User: Which surface does this 77-residue minibinder cover on its target, a DNA-binding protein from Enterobacteriaceae?

Target: MMHKSQDIGRIPEIISDLAYHAAQVLIESMNVDSASAKNVGHAIADRMMRNWGGQSIYFPKGISGRASDRDYQIYSECNGRNYAELAKKYNLTLQWIYKIVKRVHTEKQQKQRML

Starting binder: ERRLSAREIRRALDEAARRRDRSPVAVRIRPNALYLFQYDRRSGFYVALYIDLDRGRFRFRFSRSIEAVVRFVERVQ

Expert: Its sheet covers a hydrophobic helical face, including target I14, L18, I44 and M48, and its fourth strand pairs with the backbone of target I57 and F59. All structures and effects on binding here are computed, not measured.

User: Binder I51 rests against target I44, while R22 and P31 graze the surface. Does R22K+P31T+I51R hold on as well as the start?

Expert: No, it is predicted to hold far less well. No reliable pose emerges, though burying a charge at position 51 is a plausible cause.

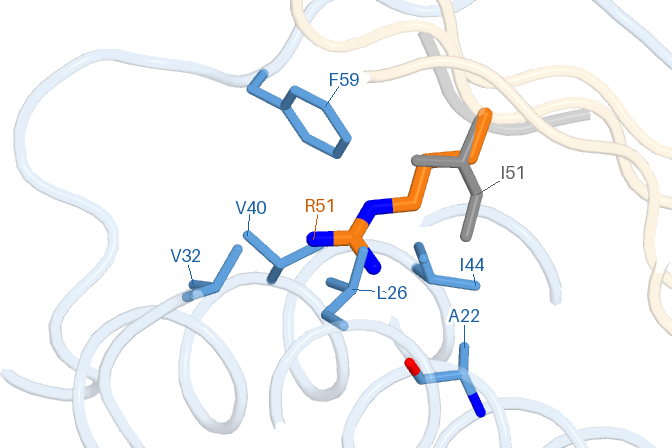
I51R overlaid on the starting pose near target L26 and I44, with the old side chain gray, the new orange and target residues blue. Throughout, dashed lines are the polar contacts of just the one model drawn; the discussion ignores those that don't recur across predictions.

User: Binder F60 nestles among target M48, N51 and W52, and R64 forms a salt bridge with target D7. Does F60M+R64D weaken or strengthen the grip?

Expert: It weakens the predicted grip. The pose is uncertain, but losing the ring and reversing the charge could both contribute.

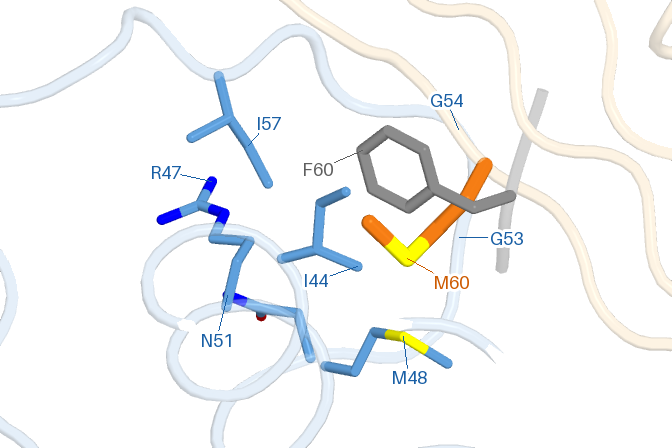
F60M beside target M48, N51 and I57.

User: Binder A33 skims target M30. Is binding impaired by A33T+I51E+F60I, which also alters those contacts with target I44 and M48?

Expert: Yes, predicted binding is severely impaired, with no dependable pose. Either charge at position 51 now accompanies a large loss, suggesting a nonpolar site, though neither is tested alone.

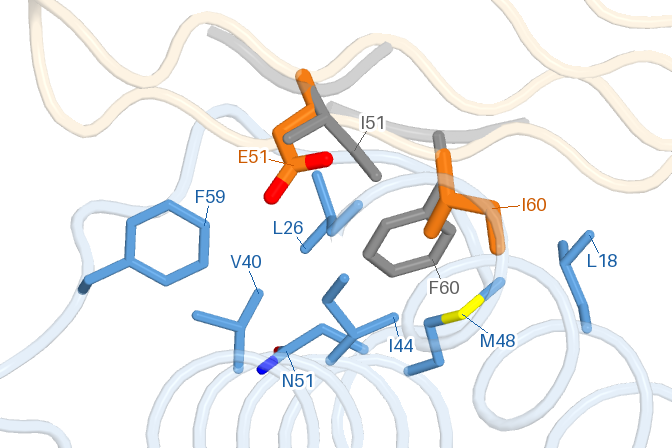
F60I and I51E overlaid on the starting pose near target I44, M48 and N51.

User: Binder N32 brushes target M30, and L49 bridges target L18 and I44. Is N32Q+L49V worth pursuing?

Expert: No, it is expected to bind worse. Its placement is unresolved, but valine may be too short to span those helices.

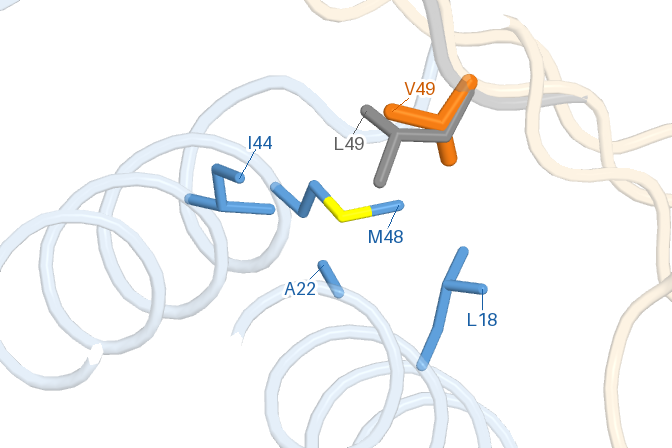
L49V overlaid on the starting pose near target L18 and I44.

User: Binder R59 hydrogen-bonds to target S56, and F62 touches target I11, I14, I15, M48 and W52. Is the binder improved by R59E+F62I?

Expert: It appears so: the predicted gain is large, and this becomes the parent for subsequent mutations. E59 keeps the hydrogen bond, and I62 retains target I15, M48 and W52. The smaller residue may fit more comfortably, but the contacts alone don't explain the gain.

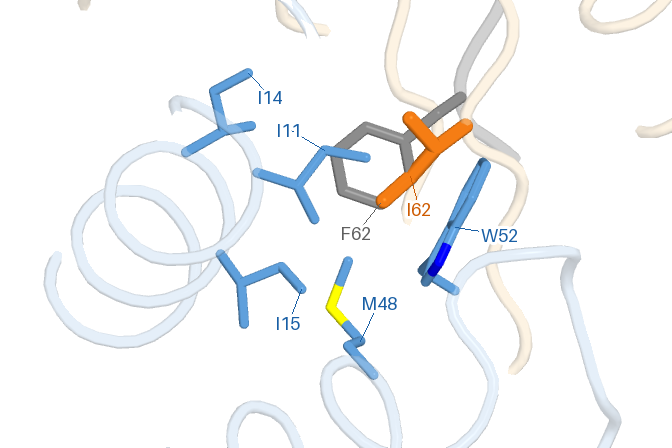
F62I among target I15, M48 and W52.

User: Binder R42 lies against the like-charged target R10, and F58 contacts target A43, I44, R47, I57 and F59. What is your estimate for R42Q+F58Y?

Expert: Weaker binding, by this prediction. Q42 hydrogen-bonds to target R10 and Y58 to the backbone of target A43, but packing against target A43 and R47 fades. The hydroxyl may unseat the ring.

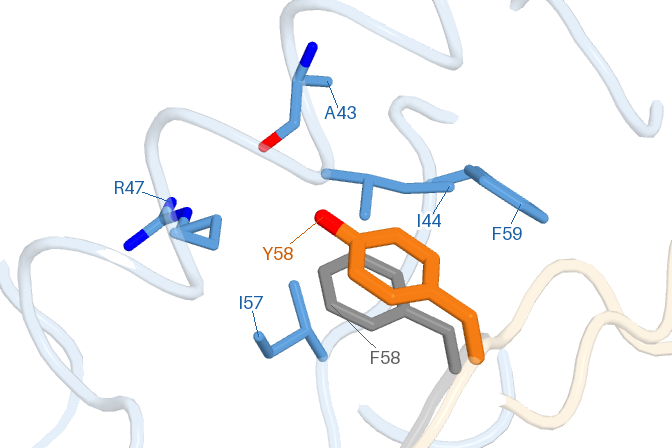
F58Y beside target A43, I44 and R47.

User: Binder F45 covers target I11 and I14, and F60 sits by target M48. Does F45Y+F60W hold on as well as the parent?

Expert: Yes, about as well in the model, so the parent stays. Y45 adds target D7 and W52, and W60 hydrogen-bonds to the backbone of target N51, W52 and Q55. Lost packing on target L18 may offset these additions.

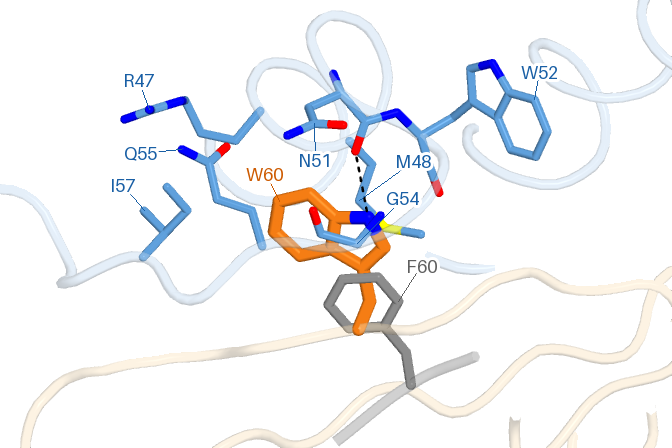
F60W among target N51, W52 and Q55.

User: Binder R57 hydrogen-bonds to target S56 and leans on target Y58. Does R57F+F60W weaken or strengthen the grip?

Expert: It strengthens the predicted grip, and both mutations carry forward. F57 stays against target Y58, while W60 makes the same backbone bonds. Tryptophan offers a broad ring and a hydrogen-bond donor, which may help, although F57 could also be responsible.

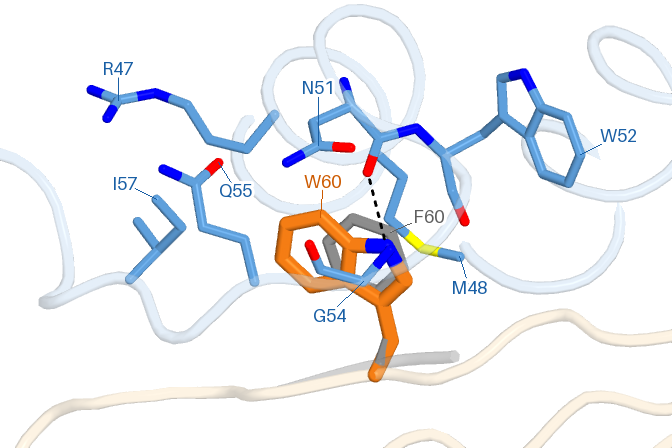
F60W with target R47, M48 and N51.

User: Binder P31 grazes target M30, Y35 makes no lasting contact, and V47 scarcely reaches target I14, L18 and M48. Is binding impaired by P31E+Y35A+V47I?

Expert: Not at all; predicted binding is enhanced, making this the parent. I47 packs against target I11, I14 and L18, so its extra carbon plausibly fills a gap. The other two remain peripheral, though their effects aren't separated.

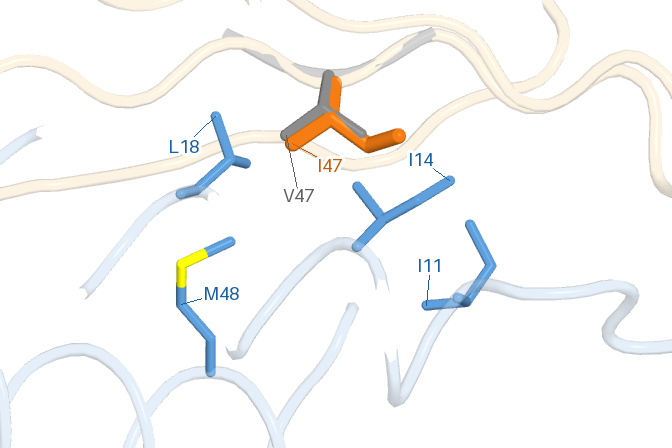
V47I near target I11, I14 and L18, with the old binder overlaid on the new pose.

User: Binder D52 brushes target F59, and I62 now rests on target W52. Is D52M+I62L worth pursuing?

Expert: No, its computed binding is far worse. M52 finds no stable contact, and L62 still meets target W52. Binder D40 loses its contacts with target R10 and I11, but little at the mutated sites explains such a drop.

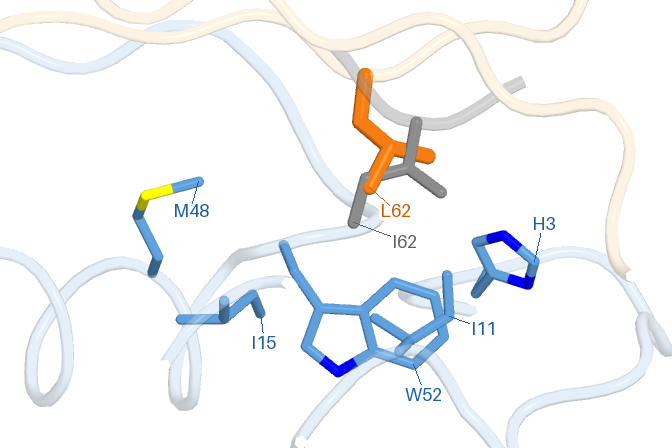
I62L beside target I15, M48 and W52.

User: Binder R22 touches target R10, L49 meets target I44, and E59 hydrogen-bonds to target S56. Is the binder improved by R22D+L49F+E59S?

Expert: It appears not; predicted binding worsens sharply. D22 hardly engages, S59 keeps the bond, and F49 adds target L18 and A22. Binder P24 and Q38 lose packing, so the ring may prop the sheet away from the helix.

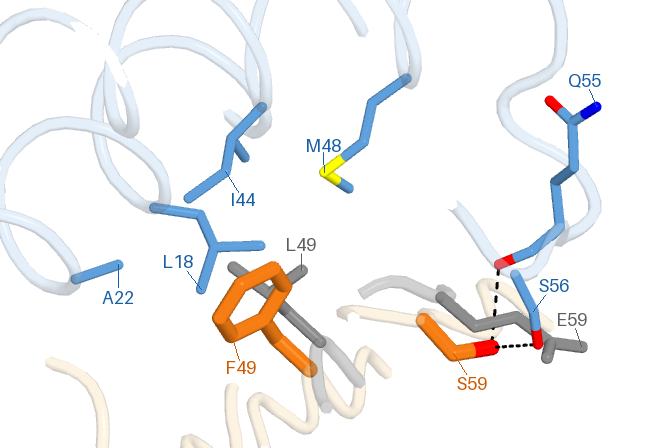
L49F and E59S with target L18, A22, I44 and S56.

User: Binder P24 touches target L18 and H21, S43 meets target I8, and W60 reaches from target R47 to I57. What is your estimate for P24H+S43T+W60Y?

Expert: Much weaker binding, by this prediction. H24 and Y60 make hydrogen bonds, but the mutated positions give up packing on target I8, L18, Q55 and I57. The polar contacts apparently cannot repay that loss.

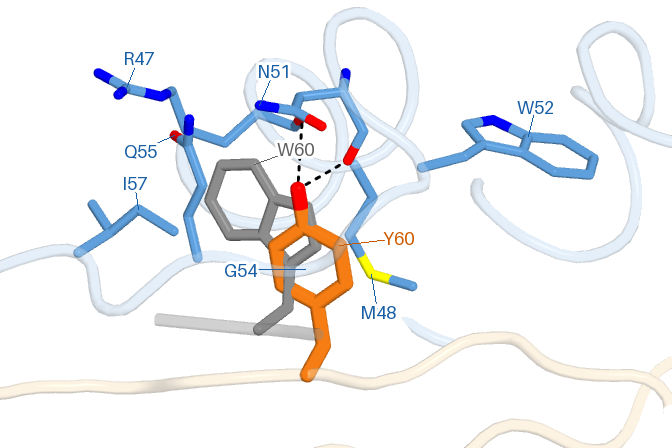
W60Y among target R47, N51, Q55 and I57.

User: Binder A26 has no persistent contact, L36 covers target L18, H21 and A22, and Q38 meets target I14 and L18. Does A26V+L36F+Q38V hold on as well as before?

Expert: Yes, and even better in the model, so it becomes the parent. F36 extends to target V25, V38 keeps target I14, and V26 grazes target H21. A more hydrophobic sheet probably suits this helix.

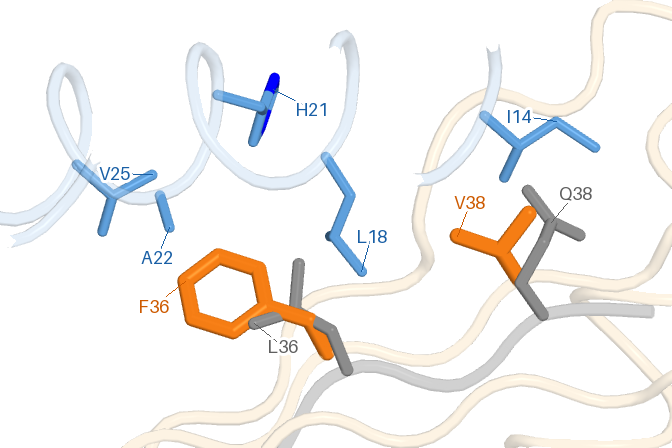
L36F and Q38V facing target I14, L18, H21 and V25.

User: Binder D40 contacts target I11 and I14, and L53 tucks against target L26, M30 and F59. Does D40P+L53A weaken or strengthen the grip?

Expert: It greatly weakens the modelled grip. P40 keeps both contacts, but A53 hardly reaches its patch. Alanine likely leaves a cavity, and proline may also strain the second strand.

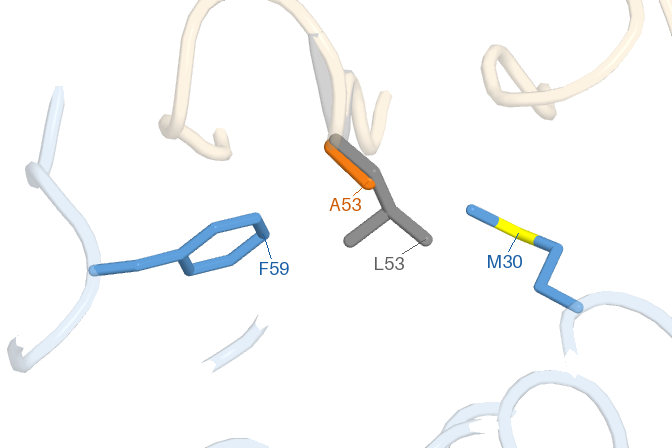
L53A near target M30 and F59, with the old binder overlaid on the new pose.

User: Binder N32 and L34 touch target M30, while L34 and F36 share target V25. Is binding impaired by N32G+L34V+F36L?

Expert: No, predicted binding is preserved, and the parent stays. G32 loosens its contact, V34 keeps its partners, and L36 loses target V25, which binder V26 picks up. Neighbors seem able to compensate for modest trimming.

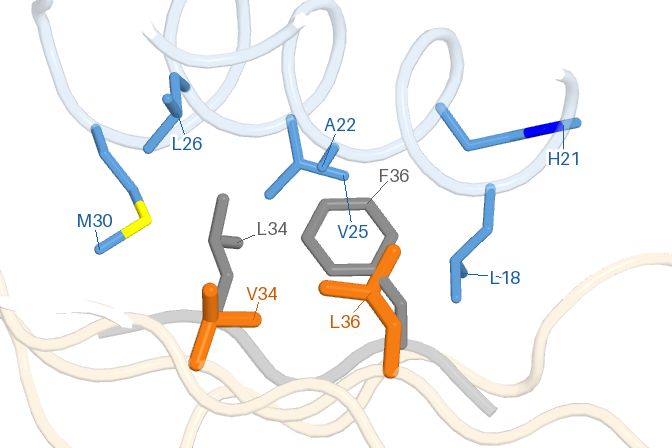
F36L and L34V beside target L18, V25 and M30.

User: Binder D52 skims target F59, and F58 lies amid target A43, I44, R47, I57 and F59. Is D52E+F58S worth pursuing?

Expert: No, it is predicted to bind far worse. E52 remains marginal, and S58 keeps the backbone pairing but packs only against target I44. Emptying the ring's pocket is the likely cost.

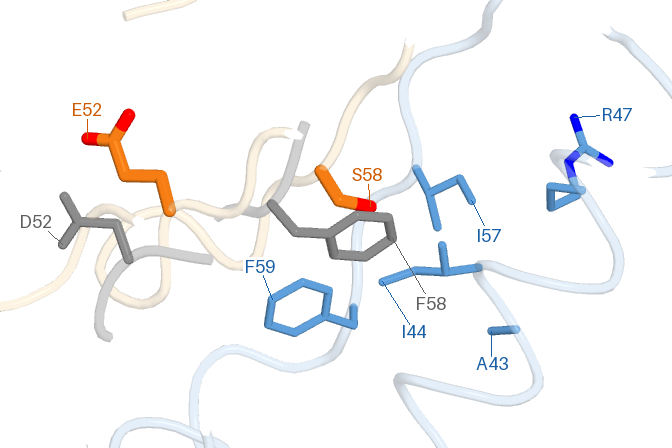
F58S and D52E with target I44, R47, I57 and F59.

User: Binder V26 grazes target H21, F36 spans target L18 to V25, and R61 hydrogen-bonds to the backbone of target G53. Is the binder improved by V26N+F36G+R61K?

Expert: It appears not; computed binding falls steeply. N26 and G36 make only glancing contact, and K61 loses the bond. Since leucine is tolerated at 36, glycine probably removes too much bulk, and it may loosen the strand.

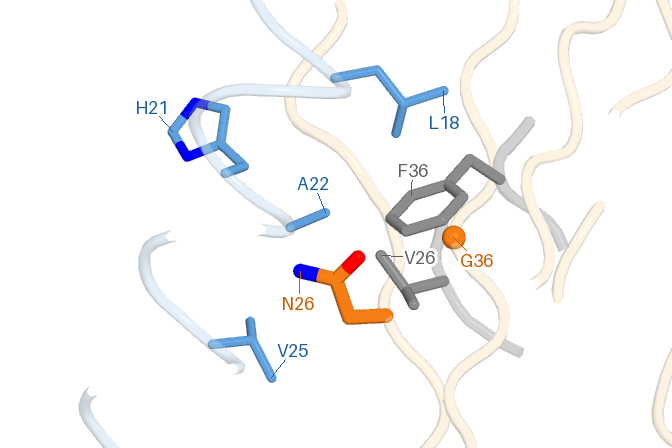
F36G and V26N facing target L18, H21 and V25.

User: Binder R28 hydrogen-bonds to the backbone of target S29, and F45 touches target I11 and W52. What is your estimate for R28K+F45Y?

Expert: Weaker binding, by this prediction. Y45 keeps both partners, while K28 loses the bond and approaches target R66, which may repel it.

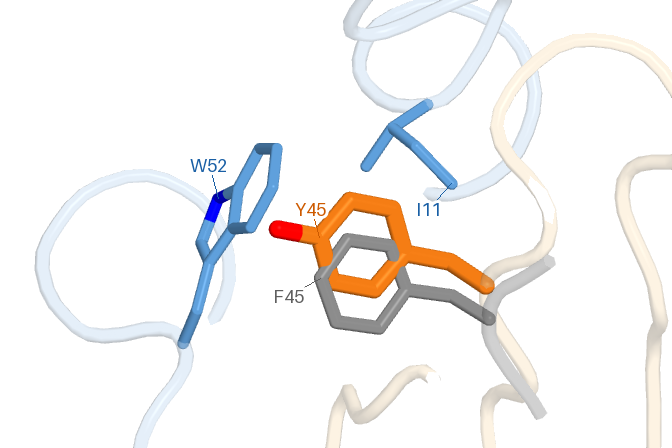
F45Y beside target I11 and W52.

User: Which design comes out best, and what does this target want?

Expert: The best carries R59E+F62I, R57F+F60W, P31E+Y35A+V47I and A26V+L36F+Q38V, and is predicted to bind far better than the start.

Final binder: ERRLSAREIRRALDEAARRRDRSPVVVRIRENALAFFVYDRRSGFYIALYIDLDRGFFEWRISRSIEAVVRFVERVQ

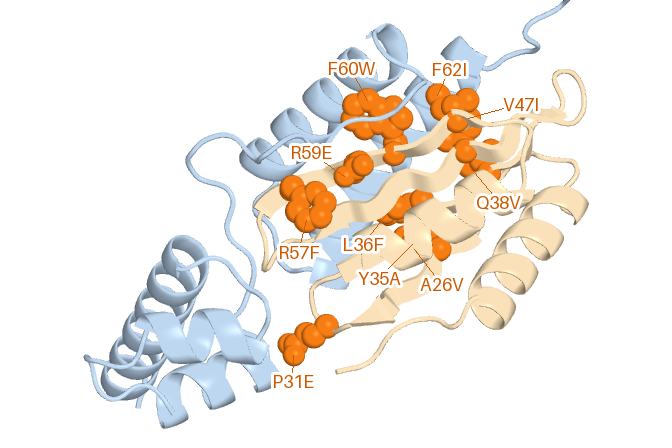
The final complex, with the target pale blue, the binder pale orange and side chains that differ from the start as orange spheres.

The predictions favor a fourth strand that pairs with the target backbone and carries hydrophobic side chains: binder F57 against target Y58, F58 by target I44 and F59, W60 by target M48 and N51, and I62 on target W52. Across the helices, they favor aliphatic binder residues V38, I47, L49, I51 and L53, with phenylalanine or leucine at 36. At the rim, binder R28 and R61 supply hydrogen bonds to the target backbone.

Because the mutations come in groups, each preference is an inference. The predictions argue against charge at binder position 51, resizing L49, tiny residues at 36, 53 or 58, and trading close packing for extra hydrogen bonds.